# Reading a minibinder's interface with Immunity protein 22

The starting design is a 79-residue helical minibinder that rests mainly on its third helix, laid across strands and loops of Immunity protein 22 from Flavobacteriaceae. Every structure and binding effect here is computed, not measured.

Target sequence: MNYNWDNINWIFKPDGSLRDIYIQETSLTDWEKVIDILNSEYNVSYFSENKINKKEVFEYLQDETGEIECKAVSININNVYINCHFFSIEQIEFDIDPREVNSVLEVDTILSFMTTLSSKLKKEIILTEESDENFPLIKINVDEKIFTIVTEKEANDYYSEM

Starting design: SILEKAKEKLDELDDELDELEEEIPEDDEGDQEDFEELKGMIDDFKASGATEGLIEFVFFIAAMIVKLALKIKMSLAHQ

Along that helix, binder F59 lies against target E64 and G66, A63 against target F87, and L70 against target N83. Binder K67 forms salt bridges with target D20, E93 and D95, and K71 with target E130. Further along, binder M74 meets target D97 and H78 meets target R99. From the first helix, binder K5 pairs with target E67.

Each candidate carries substitutions in the binder and is compared with the reference, the best design so far.

## L70E

What happens when L70E replaces a leucine on the third helix with an acid?

Prediction: The modelled interaction gets weaker. Leucine rests against target N83, whereas the glutamate candidate cannot be placed reliably. A negative charge near target D95 may be unwelcome, though the uncertain placement makes this tentative.

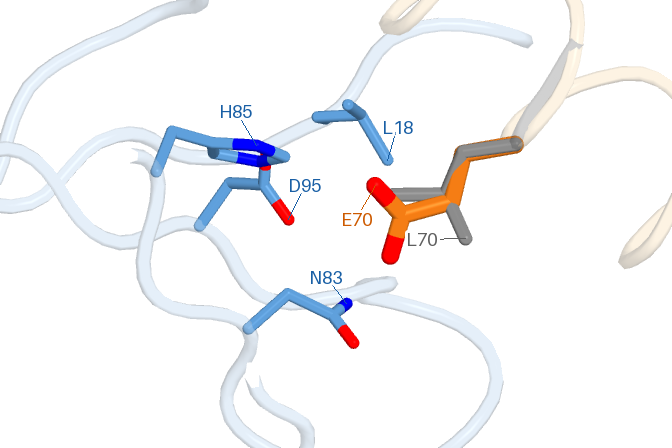
L70E, overlaid on the earlier design's pose, near target L18, N83, H85 and D95, with the old side chain gray, the new orange and target residues blue. The close-ups each come from a single predicted structure, whose polar contacts are dashed; the description keeps to bonds found in a majority of the models.

## A63S

Does the small hydroxyl added by A63S matter?

Prediction: The candidate scores about level with the reference. Serine touches target F87 just as alanine does, suggesting that a small polar group is tolerated beside this ring. Alanine stays.

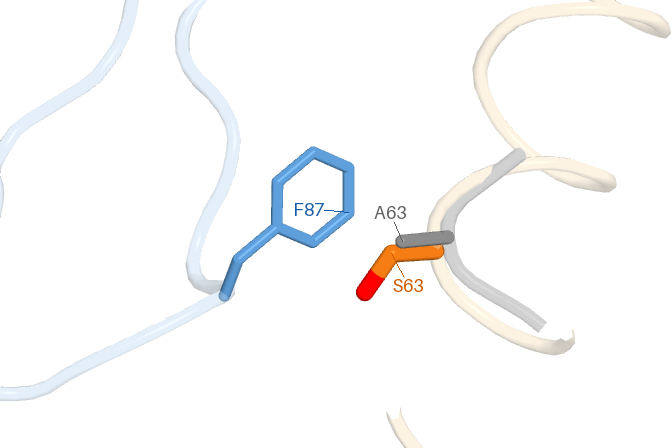
A63S beside target F87.

## D31H and F59R

What follows from combining D31H on the second helix with F59R on the third?

Prediction: This is a better predicted binder, and it becomes the reference. Binder H31 only grazes target G16, where aspartate had no stable contact. Binder R59 trades phenylalanine's contacts with target E64 and G66 for hydrogen bonds to the backbone of target Y60 and D63, contact with Y60 and a salt bridge to D63. Binder I55 also gains target T65. A positive hydrogen-bond donor plausibly suits this acidic loop, but the substitutions are not tested separately.

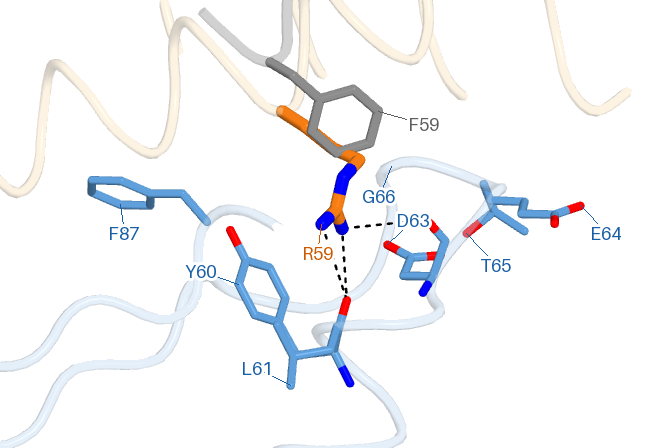
F59R with target Y60, D63, E64, G66 and nearby residues.

## K5P

How does the first helix take a proline, K5P?

Prediction: Modelled binding is essentially unchanged. Proline keeps lysine's contact with target E67, so a positive charge seems dispensable here. The reference retains lysine.

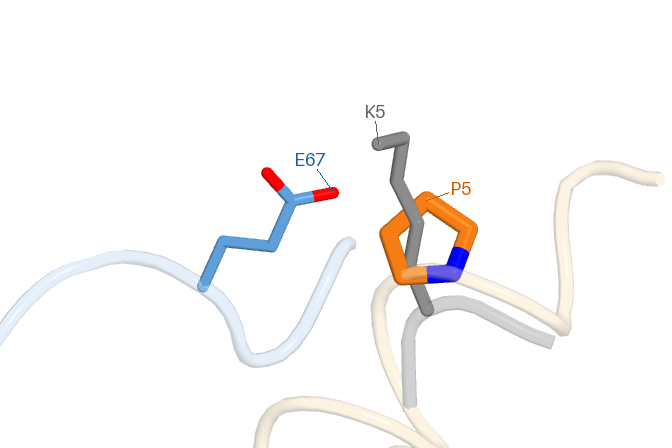
K5P beside target E67.

## K9E and A63I

What if K9E reverses a charge on the first helix while A63I adds bulk on the third?

Prediction: The pair scores below the reference. Binder K9 skims target G66, while its replacement puts a negative charge near target E67. Isoleucine still meets target F87, but binder R59 loses its hydrogen bond to the target Y60 backbone. Repulsion, crowding or both could be responsible.

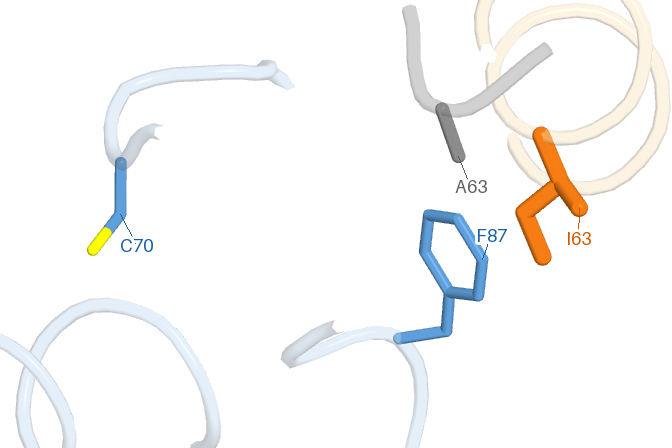
A63I with target C70 and F87.

## K5M

Can methionine, long but uncharged, stand in for lysine in K5M?

Prediction: The candidate is a poorer predicted binder. Methionine has no lasting hold on target E67, and binder R59 loses its salt bridge to target D63. Since proline is tolerated, the lost contacts are a likelier explanation than the missing charge.

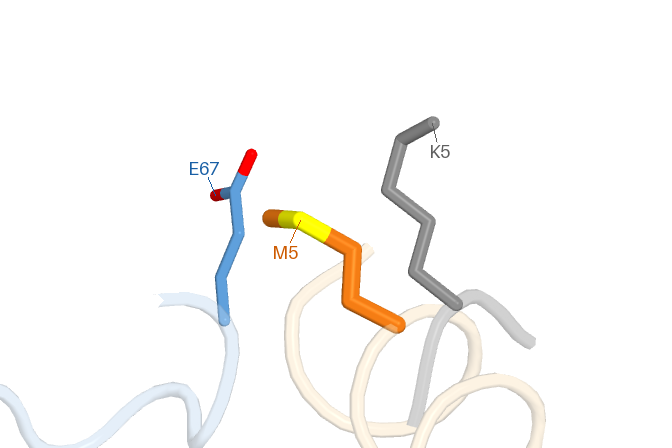
K5M near target E67.

## K9M

And what does the same exchange do one turn along, in K9M?

Prediction: The modelled interaction gets far weaker. No dependable placement emerges for this candidate. Lysine's faint contact with target G66 does not explain so large a drop.

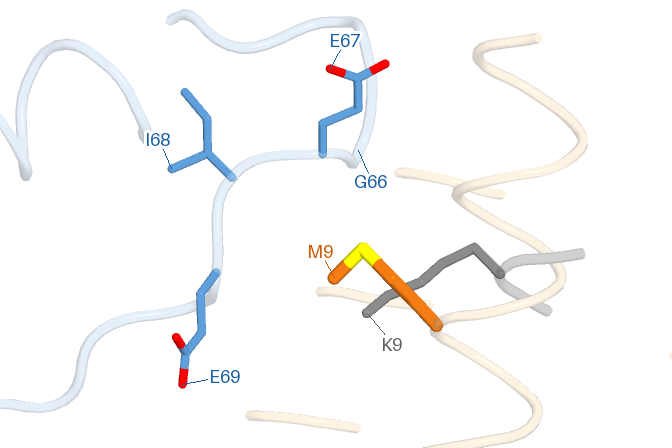
K9M near target G66, E67, I68 and E69.

## K71T

What comes of shortening a third-helix lysine with K71T?

Prediction: It scores below the reference. Threonine still touches target L18 but gives up the salt bridge to target E130. New links from binder K5 to target E67 and binder S75 to target R99 apparently do not compensate. Reach and positive charge both seem useful here.

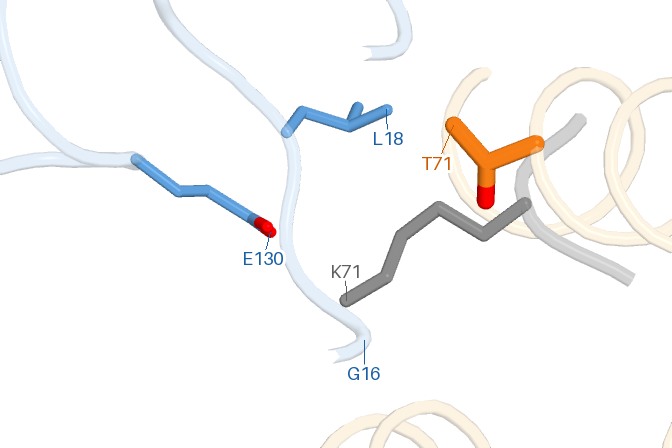
K71T with target G16, L18 and E130.

## L70V

Is a smaller hydrophobic side chain, L70V, enough?

Prediction: Valine makes a poorer predicted binder. It only brushes target N83, H85 and D95, whereas leucine sits firmly against N83. Binder V66 also loses target C70. Together with the glutamate result, this suggests that the site needs both leucine's length and its nonpolar character.

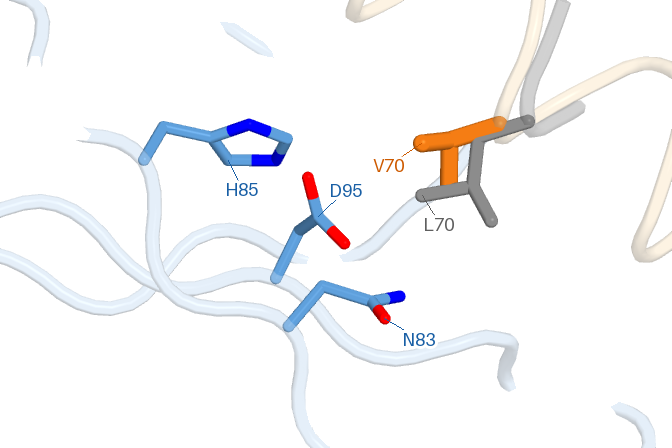
L70V with target N83, H85 and D95.

## I55E and A63M

How does the third helix fare with I55E and A63M together?

Prediction: The modelled interaction weakens. Isoleucine lies against target E64 and T65, but glutamate holds neither, perhaps repelled by the acidic loop. Methionine keeps alanine's contact with target F87, while binder R59 loses its hold on target Y60 and its salt bridge to D63. Neither substitution can be blamed alone.

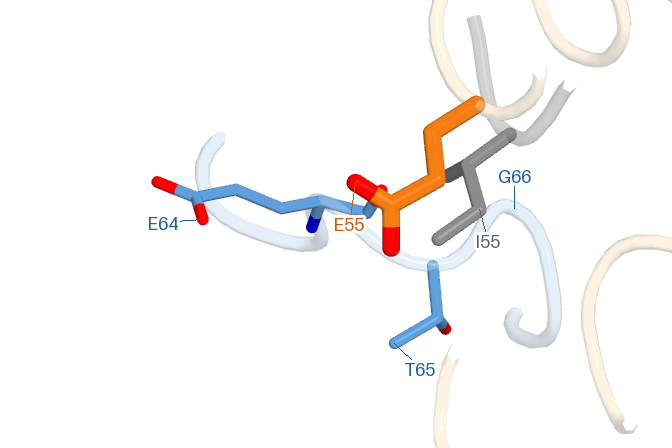
I55E near target E64, T65 and G66.

## D28E

Can one extra methylene in a binder loop, D28E, make a difference?

Prediction: The candidate scores above the reference and takes its place. Aspartate has no consistent partner, whereas glutamate forms a salt bridge with target R99. The charge is the same, so the gain probably comes from reach.

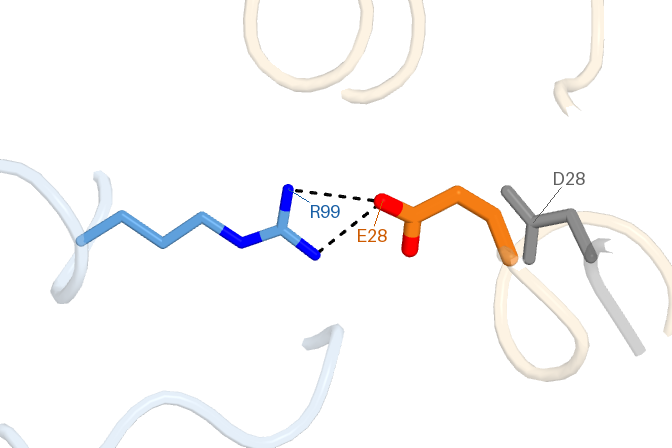
D28E with target R99.

## R59L

What happens if R59L presents a hydrophobic side chain to the target's acidic loop?

Prediction: The result is a poorer predicted binder. Leucine touches target E64 but cannot supply arginine's hydrogen bonds to the backbone of target Y60 and D63, or its salt bridge. Binder I55 also loses target T65. This supports the idea that position 59 needs a polar tip.

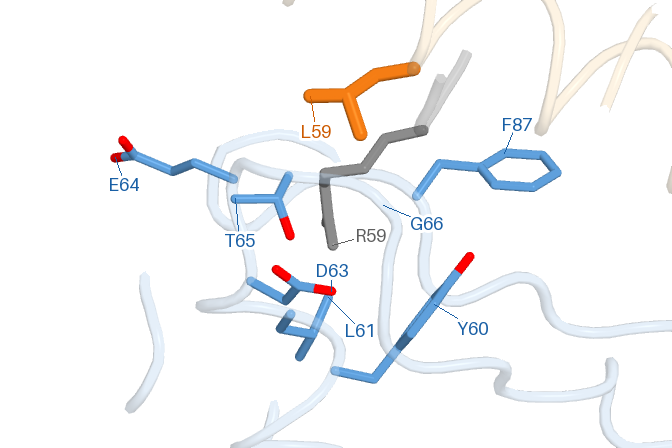
R59L with target Y60, D63, E64 and nearby residues.

## K5R and M64E

What is the effect of pairing K5R on the first helix with M64E on the third?

Prediction: Together they score below the reference. Arginine adds a salt bridge to lysine's contact with target E67, while neither methionine nor glutamate at binder position 64 engages the target steadily. Binder R59 no longer leans on target Y60. These contacts do not clearly explain the decline, but an added salt bridge evidently guarantees nothing.

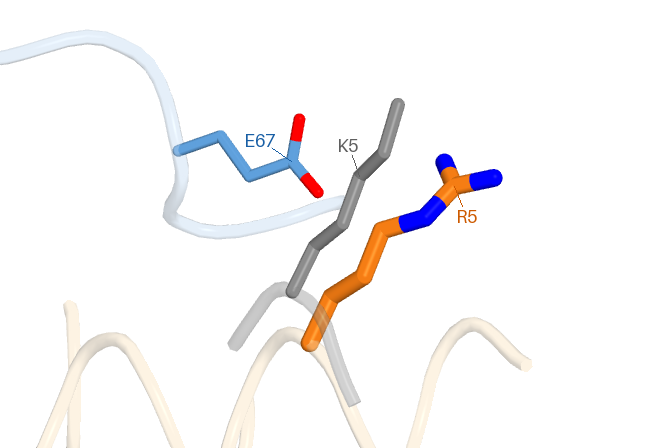
K5R beside target E67.

## K5A and K9Y

What if K5A and K9Y replace both of these first-helix lysines?

Prediction: The modelled interaction gets weaker. Tyrosine makes fuller contact with target G66 than lysine does, but alanine lets go of target E67. Binder R59 also loses its links to target Y60 and its salt bridge to D63. Changes on this helix may unsettle the neighbouring contacts, though the substitutions' shares are unknown.

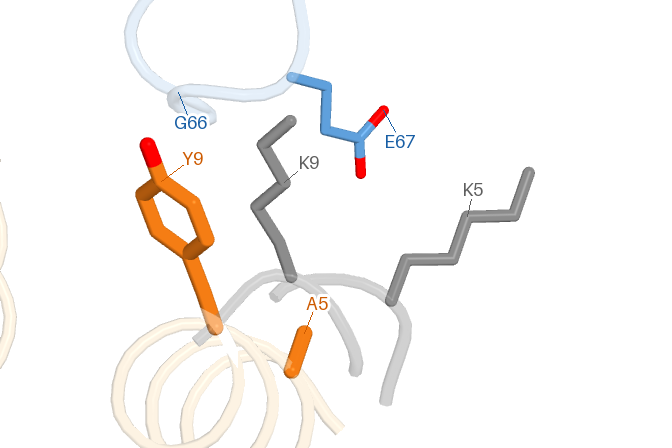
K5A and K9Y near target G66 and E67.

## K67Q

How much changes when K67Q removes a charge at the centre of the interface?

Prediction: The candidate scores about the same as the reference. Lysine's salt bridges to target D20 and E93 give way to a hydrogen bond with target D95 and contact with H85, while the contact with target L18 remains. One polar arrangement seems to offset the other. Lysine stays.

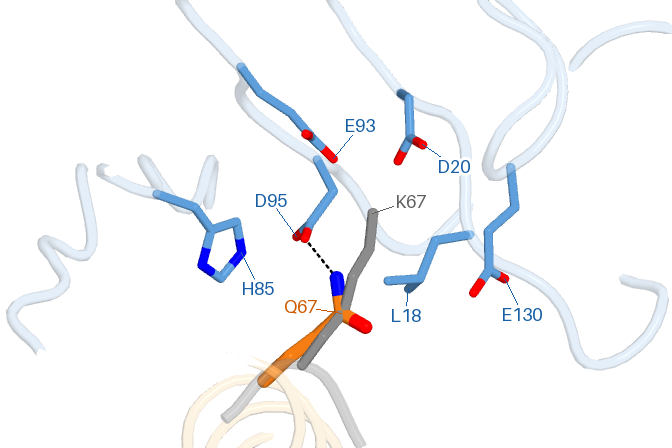
K67Q with target L18, D20, H85, E93, D95 and E130.

## M74Q

What does an amide do in place of methionine, in M74Q?

Prediction: The modelled interaction gets stronger, making this the new reference. Methionine simply rests against target D97, whereas glutamine hydrogen-bonds to target N83 and E100. Binder M64 also gains target F87, and binder K67 gains target H85 and E130. An amide of similar length probably suits this polar patch better.

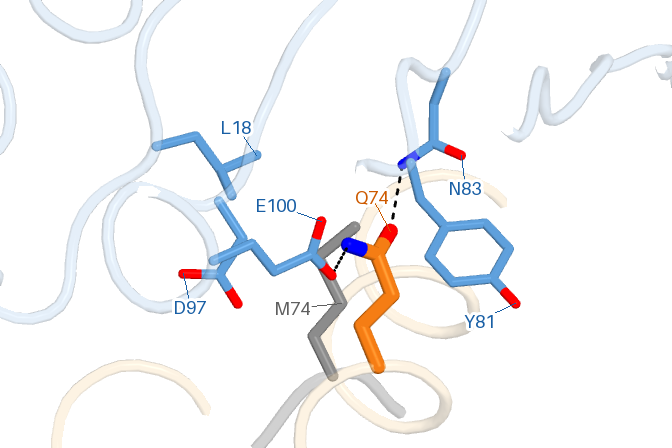
M74Q with target L18, Y81, N83, D97 and E100.

## R59K

Does it matter which positive side chain faces the acidic loop, as in R59K?

Prediction: Lysine gives a better predicted binder and is carried forward. It keeps the hydrogen bonds to the backbone of target Y60 and D63, although the salt bridge to D63 goes. Elsewhere, binder F60 meets target F87 and binder K71 hydrogen-bonds to the target G16 backbone, while binder K67 gains target L18 and loses E130. The backbone bonds may matter more than the salt bridge, with the slimmer lysine letting the helix settle.

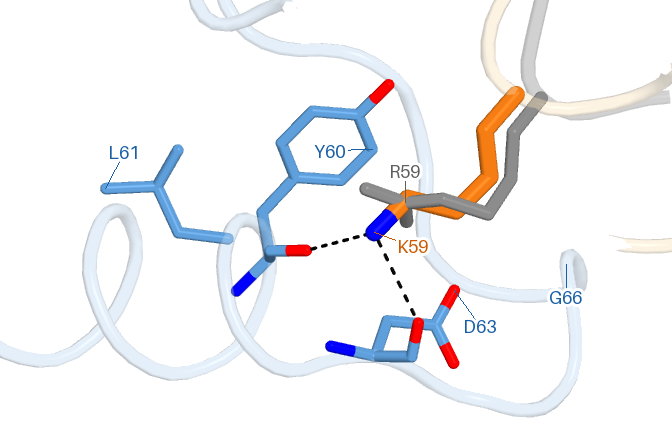
R59K with target Y60, L61, D63 and G66.

## The final design

The best design overall carries D28E, D31H, F59K and M74Q. It is a far better predicted binder than the start, and its interface is modelled with confidence.

Final design: SILEKAKEKLDELDDELDELEEEIPEDEEGHQEDFEELKGMIDDFKASGATEGLIEFVKFIAAMIVKLALKIKQSLAHQ

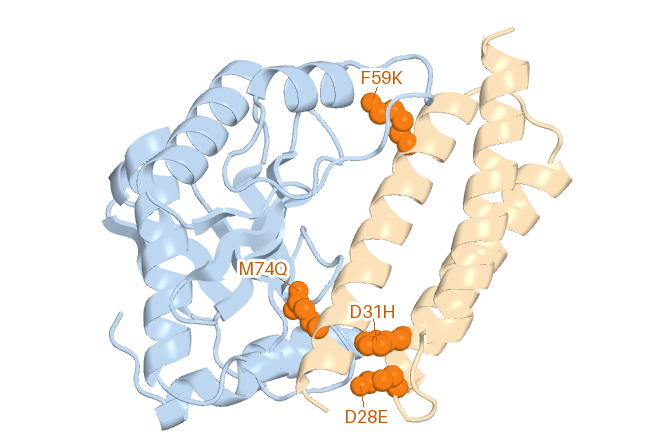
The final complex, with the target pale blue, the binder pale orange and side chains that differ from the start as orange spheres.

## What this target wants

The predictions favor a helix that presents long, hydrogen-bonding side chains to a largely acidic surface. At binder position 59, lysine does best, bonding to the backbone of target Y60 and D63. Lysine at 71 reaches target E130, and glutamine at 74 bonds to target N83. Position 67 accepts lysine or glutamine. From the binder's loop, glutamate at 28 reaches the oppositely charged target R99.

Between these polar contacts, the predictions favor leucine at binder position 70 against target N83 and a small residue at 63 against target F87. Isoleucine at 55 and bulk avoidance at 63 are less certain preferences, since the relevant substitutions come only in pairs.

They disfavor a hydrophobic residue at binder position 59, shortening 70 or 71, and probably acids at 9, 55 or 70, near the target's own. Binder K5 and K9 are best kept: no candidate that replaces either improves predicted binding, and even a faint contact can mark a sensitive position.